Client: What is the target, and where does the binder sit?

Consultant: It is allophanate hydrolase subunit 1 from Pseudomonadota, possibly a single domain of it. The site combines largely hydrophobic, proline-rich loops with strands bearing both nonpolar and charged side chains.

Client: The target sequence is: MTDRITISAMGDAGLLLDAAQGAFDDAIQARLHAMAATLRGTGGITETVPGMNNLMIRVAPDRLPPDRAEALLRDLWASATPQPQAGRLIEIPVIYAGRRAEDFDAWAQEAGLTADAAIAAHSGATYSVAAVGAMPGFGYLSGLDPRLARPRRKSPRASVPAGAVIIGGAQAGVMPITAPSGWHIIGMTDVPLFDPAADPPCLFAPGDRVRFTVAGIAR

The starting minibinder, 88 residues long, is: HPLRPIEISVKRAGNTVYIGIRYVGEDAVVVFVTIKRYRDNEGRIMYRLVVNDAYEETSYTYISDSLEEILREMLEELDKLGLIRLRH

A model of the two together, with the target as the first chain:
């Protein structure tokens, strides 16, 4: 049951390994990230794109025919073991609470925690970037303390600023681009998540580790 | 009414950022976005946004010296194309 996967050959050069089995599974995600790292070093693989409990690859068919690529994916899945994350650590300084963090008080109250305890739980965790989606630079961060989880707002805000430190369901995140969102705002950072002048332009990549540090607590 | 899940790839080559958008489970890019950073004749930093719909073979182009405007226009176009939801 836990090893059930589907591999779909899509178009002339793409393959999707789907390992999803209901709710998001961190062990599956770690296994897929380990596979992606191995695949990036494999001749004939032109692209690896981890998604939420899935992995898409593209191949150069003249170097790695799709049937060989499918066999490779199955072999790697069968032999992969969850490994400690080897991704780089990104530290994000956060100013928690205050006028700009409109949801902080309600978020801590719903968690049954004092403000300080909620901050300690959020900043004390090491998160993993599970996938990048929704908009450029938006990293879905797994590893949130379950007490801090909170369903998206029923009425999304019309404008959540870039740099908002946010909670949506069981995921943590940072808003990369000012846009409407139903994620709860608990703090702010000045670190840019998407910068077209940067190389790479997105701060987050799948497999990166993230830690939030307390730069301040606003009133 | 939930949107179909998407996956986004982002690469930079030189002064151009390339953004490919696919539906989860599909290998074809449905929308391709470029953002080119350049200097105009007066030395100002400018940005050119192009949003290409691969199936309708249409494009949207926007030029500004404001990265914030470029990013807002990009998200507005993606919303118009049904790939993200900015309004309810």
């Amino acid at each position: 049951m836990t090893d059930r996967i589907t591999i779909s050959a899509m178009g002339d050069a793409g393959l999707l390994l789907d390992a999803a089995q209901g709710a998001f599974d961190d062990a599956i995600q770690a296994r897929l990230h380990a596979m992606a790292a191995t695949l990036r070093g494999t001749g004939g693989i032109t692209e690896t794109v981890p998604g939420m409990n899935n992995l898409m690859i593209r191949v150069a068919p003249d170097r790695l025919p799709p049937d060989r690529a499918e066999a490779l994916l199955r072999d790697l899945w069968a032999s992969a073991t969850p490994q400690p994350q080897a991704g780089r650590l990104i530290e994000i300084p956060v100013i928690y609470a205050g006028r700009r963090a409109e949801d902080f008080d309600a978020w801590a109250q719903e968690a049954g925690l004092t403000a300080d305890a909620a901050i300690a739980a959020h900043s004390g965790a090491t998160y993993s970037v599970a996938a990048v989606g929704a908009m450029p630079g938006f990293g879905y961060l797994s590893g949130l303390d379950p007490r801090l989880a909170r369903p998206r707002r029923k009425s999304p805000r019309a404008s959540v600023p870039a740099g908002a430190v946010i909670i949506g369901g069981a995921q943590a995140g940072v808003m990369p681009i000012t846009a409407p969102s139903g994620w709860h705002i608990i703090g702010m950072t000045d670190v840019p998540l998407f910068d077209p002048a940067a190389d790479p332009p997105c701060l987050f990549a799948p497999g990166d580790r993230v830690r939030f540090t307390v730069a301040g607590i606003a009133r | 009414h939930p949107l179909r899940p998407i996956e986004i790839s982002v690469k930079r080559a030189g002064n151009t950022v390339y953004i490919g958008i696919r539906y989860v489970g599909e290998d074809a890019v449905v929308v391709f976005v470029t953002i080119k950073r350049y200097r105009d004749n007066e030395g100002r930093i400018m940005y050119r946004l192009v949003v290409n719909d691969a199936y309708e073979e249409t494009s949207y182009t926007y030029i500004s010296d404001s990265l914030e405007e470029i990013l807002r226009e990009m998200l507005e176009e993606l919303d118009k194309l049904g790939l993200i939801r900015l309004r309810h």

Consultant: Every structure and binding effect here is a computational prediction, not a measurement. Each design is compared with the parent sequence, meaning the best so far. Residues are the binder's unless assigned to the target.

Client: The first design has Arg22→Met and Leu71→Met. Arg22 forms a salt bridge with target Glu47, touches target Met56 and lies near target Arg58. Leu71, on the helix, meets target Ile177 and Phe194. How does it stack up?

Consultant: Roughly level in predicted binding. Both methionines keep the nonpolar contacts. Losing the salt bridge may be offset by relief from the nearby positive charge.

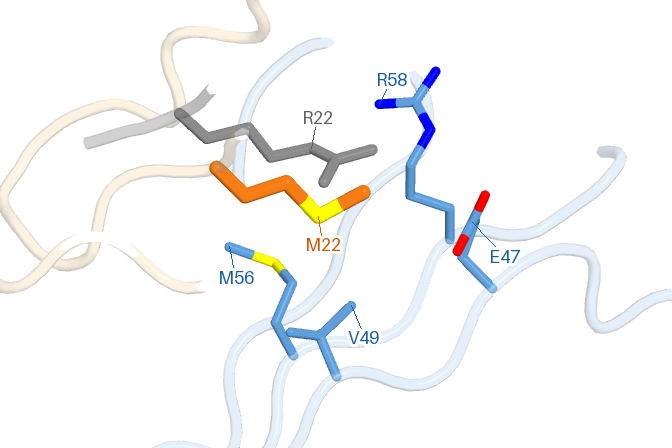
Arg22→Met, old side chain gray and new orange, with target Glu47, Val49, Met56 and Arg58 in blue. Only one of the repeated predictions is pictured each time, with dashes for its possible hydrogen bonds; a bond that most other predictions lack is treated as absent in the text.

Client: Lys11 grazes target Pro201, and Glu26 grazes target Met10 and Met56. How is binding affected by Lys11→Arg with Glu26→Asp?

Consultant: It isn't, really, in the predictions. Arg11 stays marginal and Asp26 has no lasting contact. Both substitutions preserve charge at the periphery, so probably disturb little.

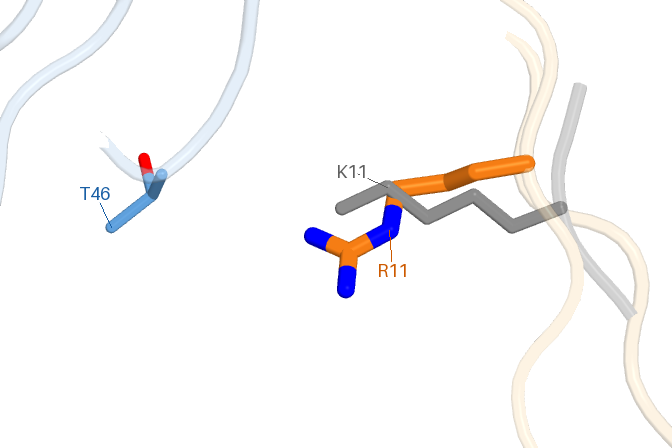
Lys11→Arg, with target Thr46.

Client: Ser9 brushes target Glu47, Val50 has no stable contact, and His88 rests on target Pro156. Are Ser9→Thr, Val50→Thr and His88→Arg favorable together?

Consultant: Neutral, as modelled. Thr9 reaches target Val49 while Arg88 loses the proline contact, possibly an even trade.

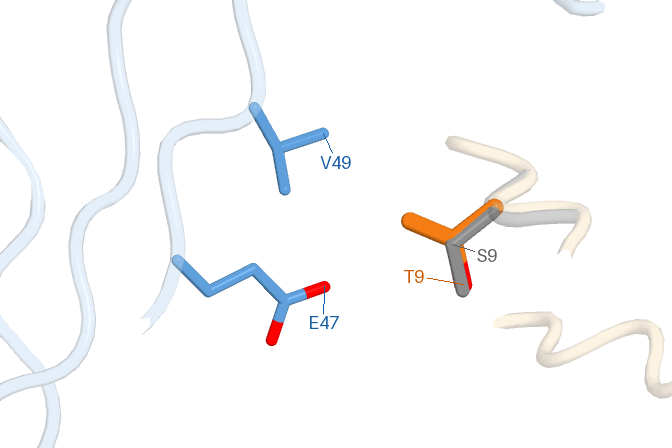
Ser9→Thr, with target Glu47 and Val49.

Client: Tyr62, on the fifth strand, is off the interface. Say what Tyr62→Phe does to the interaction.

Consultant: Nothing notable; the predicted interaction holds. Phe62 also stays clear of the target, so the hydroxyl appears dispensable.

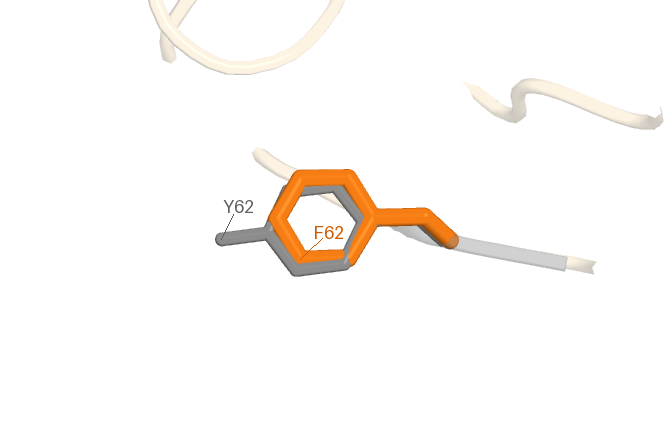
Tyr62→Phe, with no target residue close enough to draw.

Client: Leu86, in the tail, lies against target Pro180. I only have budget for improvements. Does Leu86→Phe qualify?

Consultant: It doesn't; predicted binding goes down. No reliable bound arrangement emerges, so I can only infer that the ring may fit poorly there.

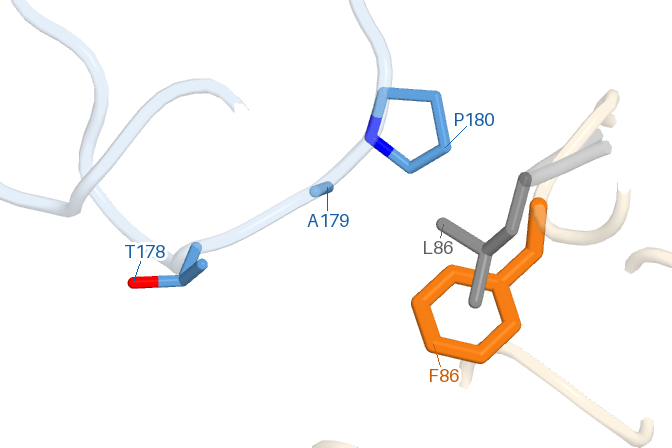
Leu86→Phe, with target Thr178, Ala179 and Pro180.

Client: Val17, on the second strand, contacts target Phe194, Pro196 and Pro201, while Glu26 skims target Met10 and Met56. Does Val17→Ala with Glu26→Arg bind less or more avidly than the parent sequence?

Consultant: About equally avidly, as computed. Ala17 loses target Phe194 but keeps both prolines, and Ile35 gains target Pro196, perhaps compensating. Arg26 hardly reaches the target, which may be why the reversed charge is tolerated.

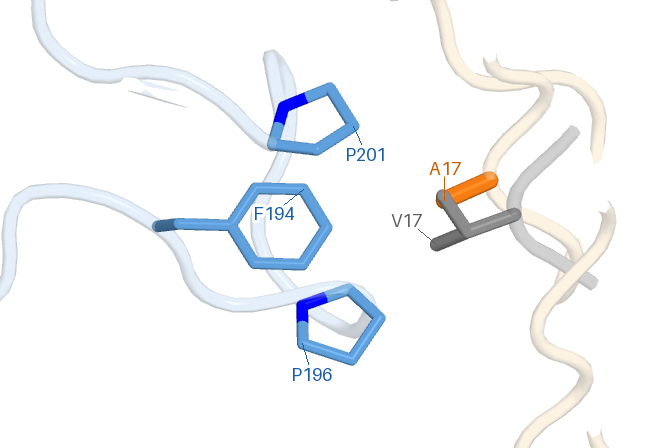
Val17→Ala, with target Phe194, Pro196 and Pro201.

Client: Val24, in a loop, only skims target Asn54. How does Val24→Leu stack up against the parent sequence?

Consultant: Ahead of it in predicted binding, so it is carried forward. Leu24 settles against target Met10 and Met56, and Glu7 gains a salt bridge to target Arg58, though it also nears target Glu47. Leucine probably has the length and shape to fit a hydrophobic patch that valine misses.

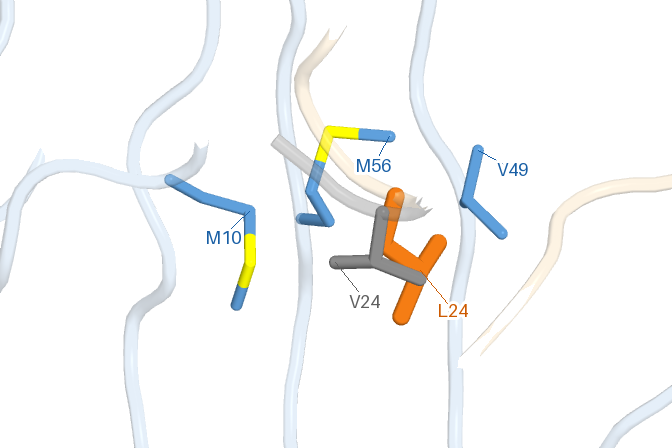
Val24→Leu, the old binder overlaid on the new pose, with target Met10, Val49 and Met56.

Client: Ile19, on the second strand, lightly touches target Pro136 and Phe194, and Leu86 still meets target Pro180. How is binding affected by Ile19→Ala with Leu86→Val?

Consultant: Negatively, by prediction. The complex is too uncertain to assign contacts. Shortening both side chains may cost hydrophobic packing at the interface or within the binder, but neither substitution can be singled out.

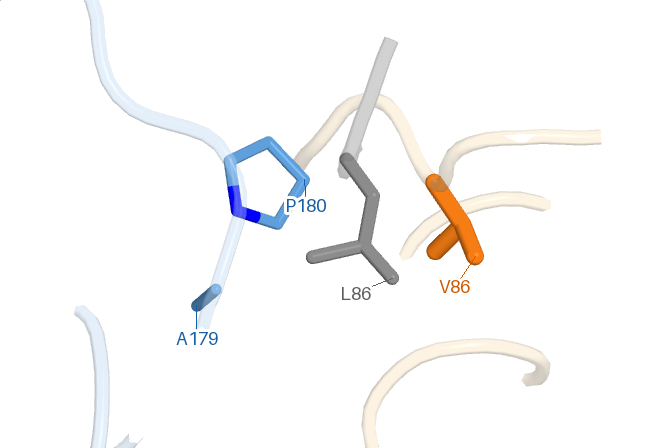
Leu86→Val, with target Ala179 and Pro180.

Client: Neither Val50, on the fourth strand, nor Arg87, in the tail, has a lasting target contact. Could you say whether Val50→Thr with Arg87→Pro is favorable?

Consultant: Yes, favorable for predicted binding, and both enter the parent sequence. Pro87 nestles against target Pro156, Pro180 and Ser181, although His88 loses its packing and Arg22 its salt bridge. Thr50 stays off the interface and appeared earlier in a neutral design. That hints at the proline, which could also stiffen the tail, but no design isolates it.

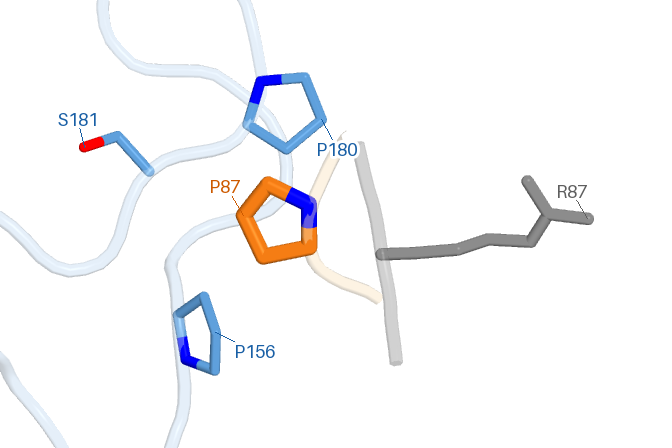
Arg87→Pro, with target Pro156, Pro180 and Ser181.

Client: Ile8, on the first strand, lies against target Met135 and Pro136, Val17 against target Pro196 and Pro201, and the helix's Met74 against target Pro136. Say what Ile8→Asn, Val17→Asp and Met74→Leu do to the interaction.

Consultant: They loosen the predicted interaction greatly, leaving no dependable binding mode. Placing an amide and a charge against nonpolar surfaces is a likely cause, since both must shed water without finding polar partners. The three effects cannot be separated, though.

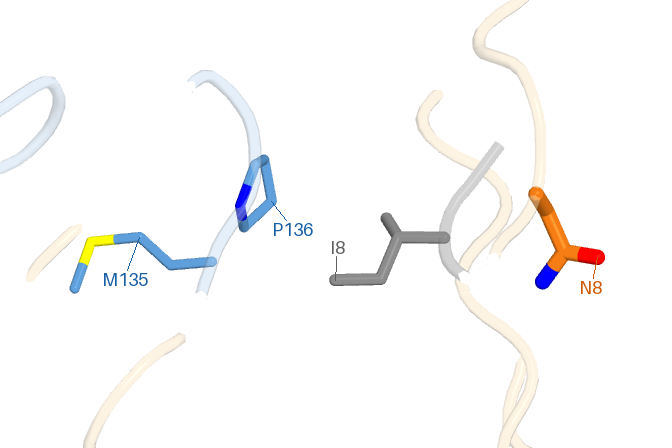
Ile8→Asn, the variant overlaid on the earlier design's pose, with target Met135 and Pro136.

Client: Arg22, on the second strand, now rests against target Arg58, and Leu24 covers target Met10, Val49 and Met56. Does Arg22→Pro with Leu24→Tyr qualify for my budget?

Consultant: It doesn't; predicted binding falls sharply. The binder shifts, with Pro22 touching target Met56 and Tyr24 finding no stable contact. Tyrosine may be too large or polar for leucine's patch, and proline may distort the strand. Either or both could be responsible.

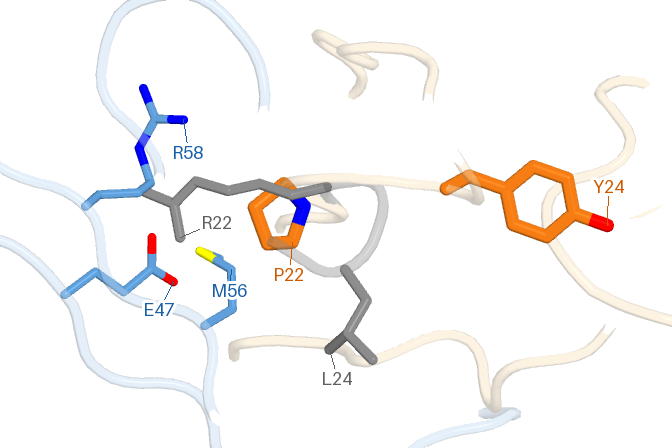
Leu24→Tyr and Arg22→Pro, the old binder overlaid on the new pose, with target Glu47, Met56 and Arg58.

Client: Ala13, on the first strand, makes no persistent target contact. Does Ala13→Gly bind less or more avidly?

Consultant: Less avidly, as modelled. Gly13 makes none either, so local contacts don't explain it. Elsewhere, Gly25 loses a backbone hydrogen bond to target Gly14, and Glu26 leaves target Gly11. Glycine's flexibility might unsettle the binder's sheet.

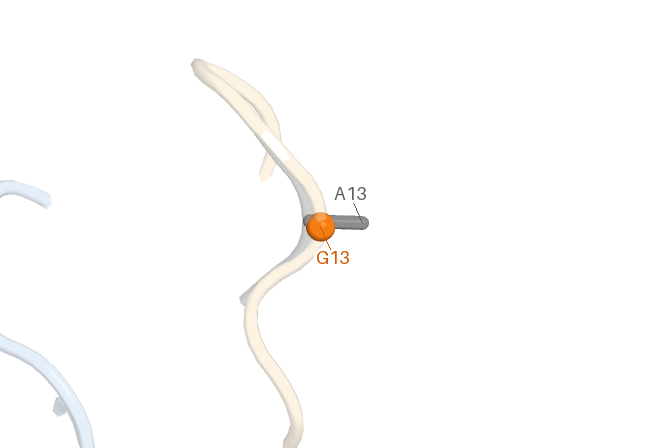
Ala13→Gly, with no target residue near enough to draw.

Client: Glu7, on the first strand, touches target Val49 and the similarly charged target Glu47. How does Glu7→Thr compare with the parent sequence?

Consultant: It is ahead in predicted binding and becomes the new parent sequence. Thr7 keeps the contact with target Val49. Removing the negative charge probably relieves repulsion, and threonine generally suits strands.

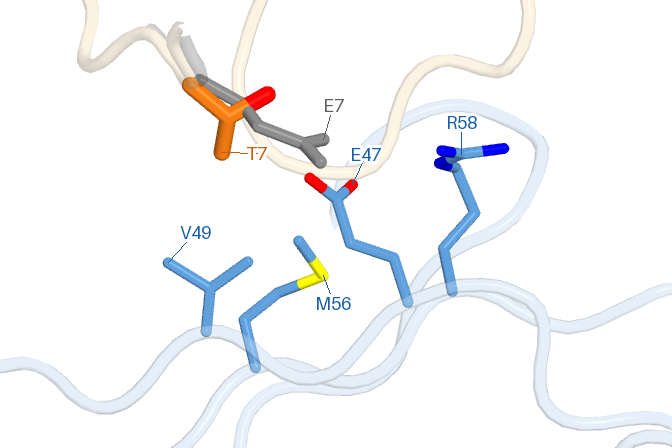
Glu7→Thr, with target Glu47, Val49, Met56 and Arg58.

Client: Phe32, on the third strand, is off the interface, Leu71 meets target Ile177 and Phe194, and His88 brushes target Pro156. How is binding affected by Phe32→Met, Leu71→Met and His88→Arg?

Consultant: Positively, by prediction, and all three are kept. Their own contacts are unchanged and don't explain the gain. Elsewhere, Ile6 and Ile8 reach target Ala134, Ile8 leaves target Met135, and Glu68 meets target Thr178, suggesting subtle repacking. Leu71→Met and His88→Arg each appeared in neutral designs, but in other backgrounds, so Phe32→Met cannot take sole credit.

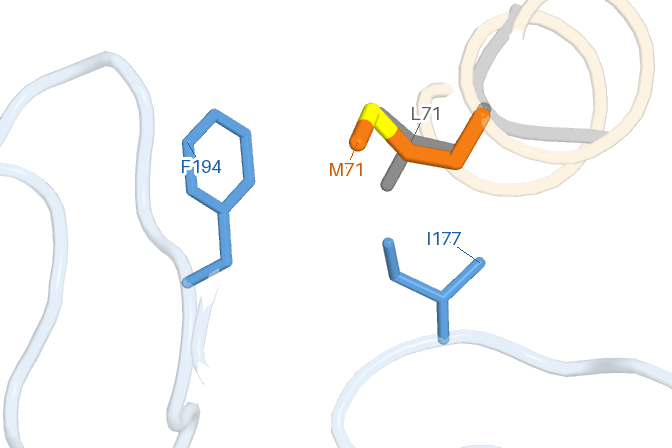
Leu71→Met, with target Ile177 and Phe194.

Client: Arg12, on the first strand, lies along target Ala197, Ala198 and Pro201, and hydrogen-bonds to the backbone of target Ala198. Is Arg12→Asn favorable?

Consultant: No, it is strongly unfavorable for predicted binding. Asn12 hydrogen-bonds to the backbone of target Pro196 and Ala198 and still touches target Pro201, but loses the packing against both alanines. Arginine's long reach, and perhaps its charge, seem to matter more than an added hydrogen bond.

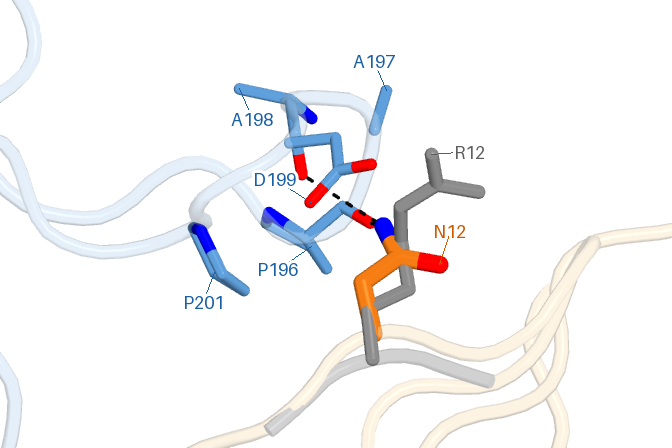
Arg12→Asn, with target Pro196, Ala197, Ala198, Asp199 and Pro201.

Client: Which design is best overall?

Consultant: The one carrying Glu7→Thr, Val24→Leu, Phe32→Met, Val50→Thr, Leu71→Met, Arg87→Pro and His88→Arg. It is predicted to bind far better than the start, with a confidently modelled interface.

Its sequence is: HPLRPITISVKRAGNTVYIGIRYLGEDAVVVMVTIKRYRDNEGRIMYRLTVNDAYEETSYTYISDSLEEIMREMLEELDKLGLIRLPR

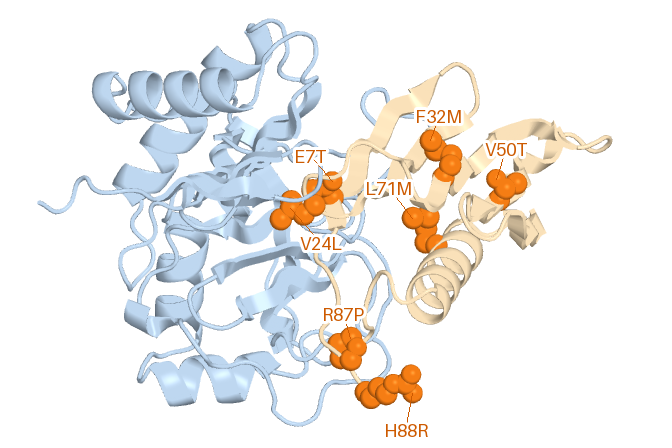
The whole final complex, target pale blue and binder pale orange, with side chains that differ from the start as orange spheres.

Client: So what does this target want from a binder?

Consultant: The predictions favor broad nonpolar coverage of its loops. Val10, Val17, Ile35 and Leu67 cover the patch around target Phe194, Pro196 and Pro201. Ile8 and Met74 meet target Pro136, and leucine or methionine at 71 spans target Ile177 and Phe194. They also favor leucine at 24 against target Met10 and Met56, and Leu86 with Pro87 around target Pro180. Among polar residues, they prefer a long arginine at 12 and an uncharged threonine at 7, while the loop from Gly25 to Asp27 supplies hydrogen bonds and a salt bridge to target Arg58.

They disfavor phenylalanine at 86, glycine at 13 and asparagine at 12. On the weaker evidence of combined substitutions, they also argue against polar residues at 8 and 17, shortening 19 and 86 together, and pairing proline at 22 with tyrosine at 24.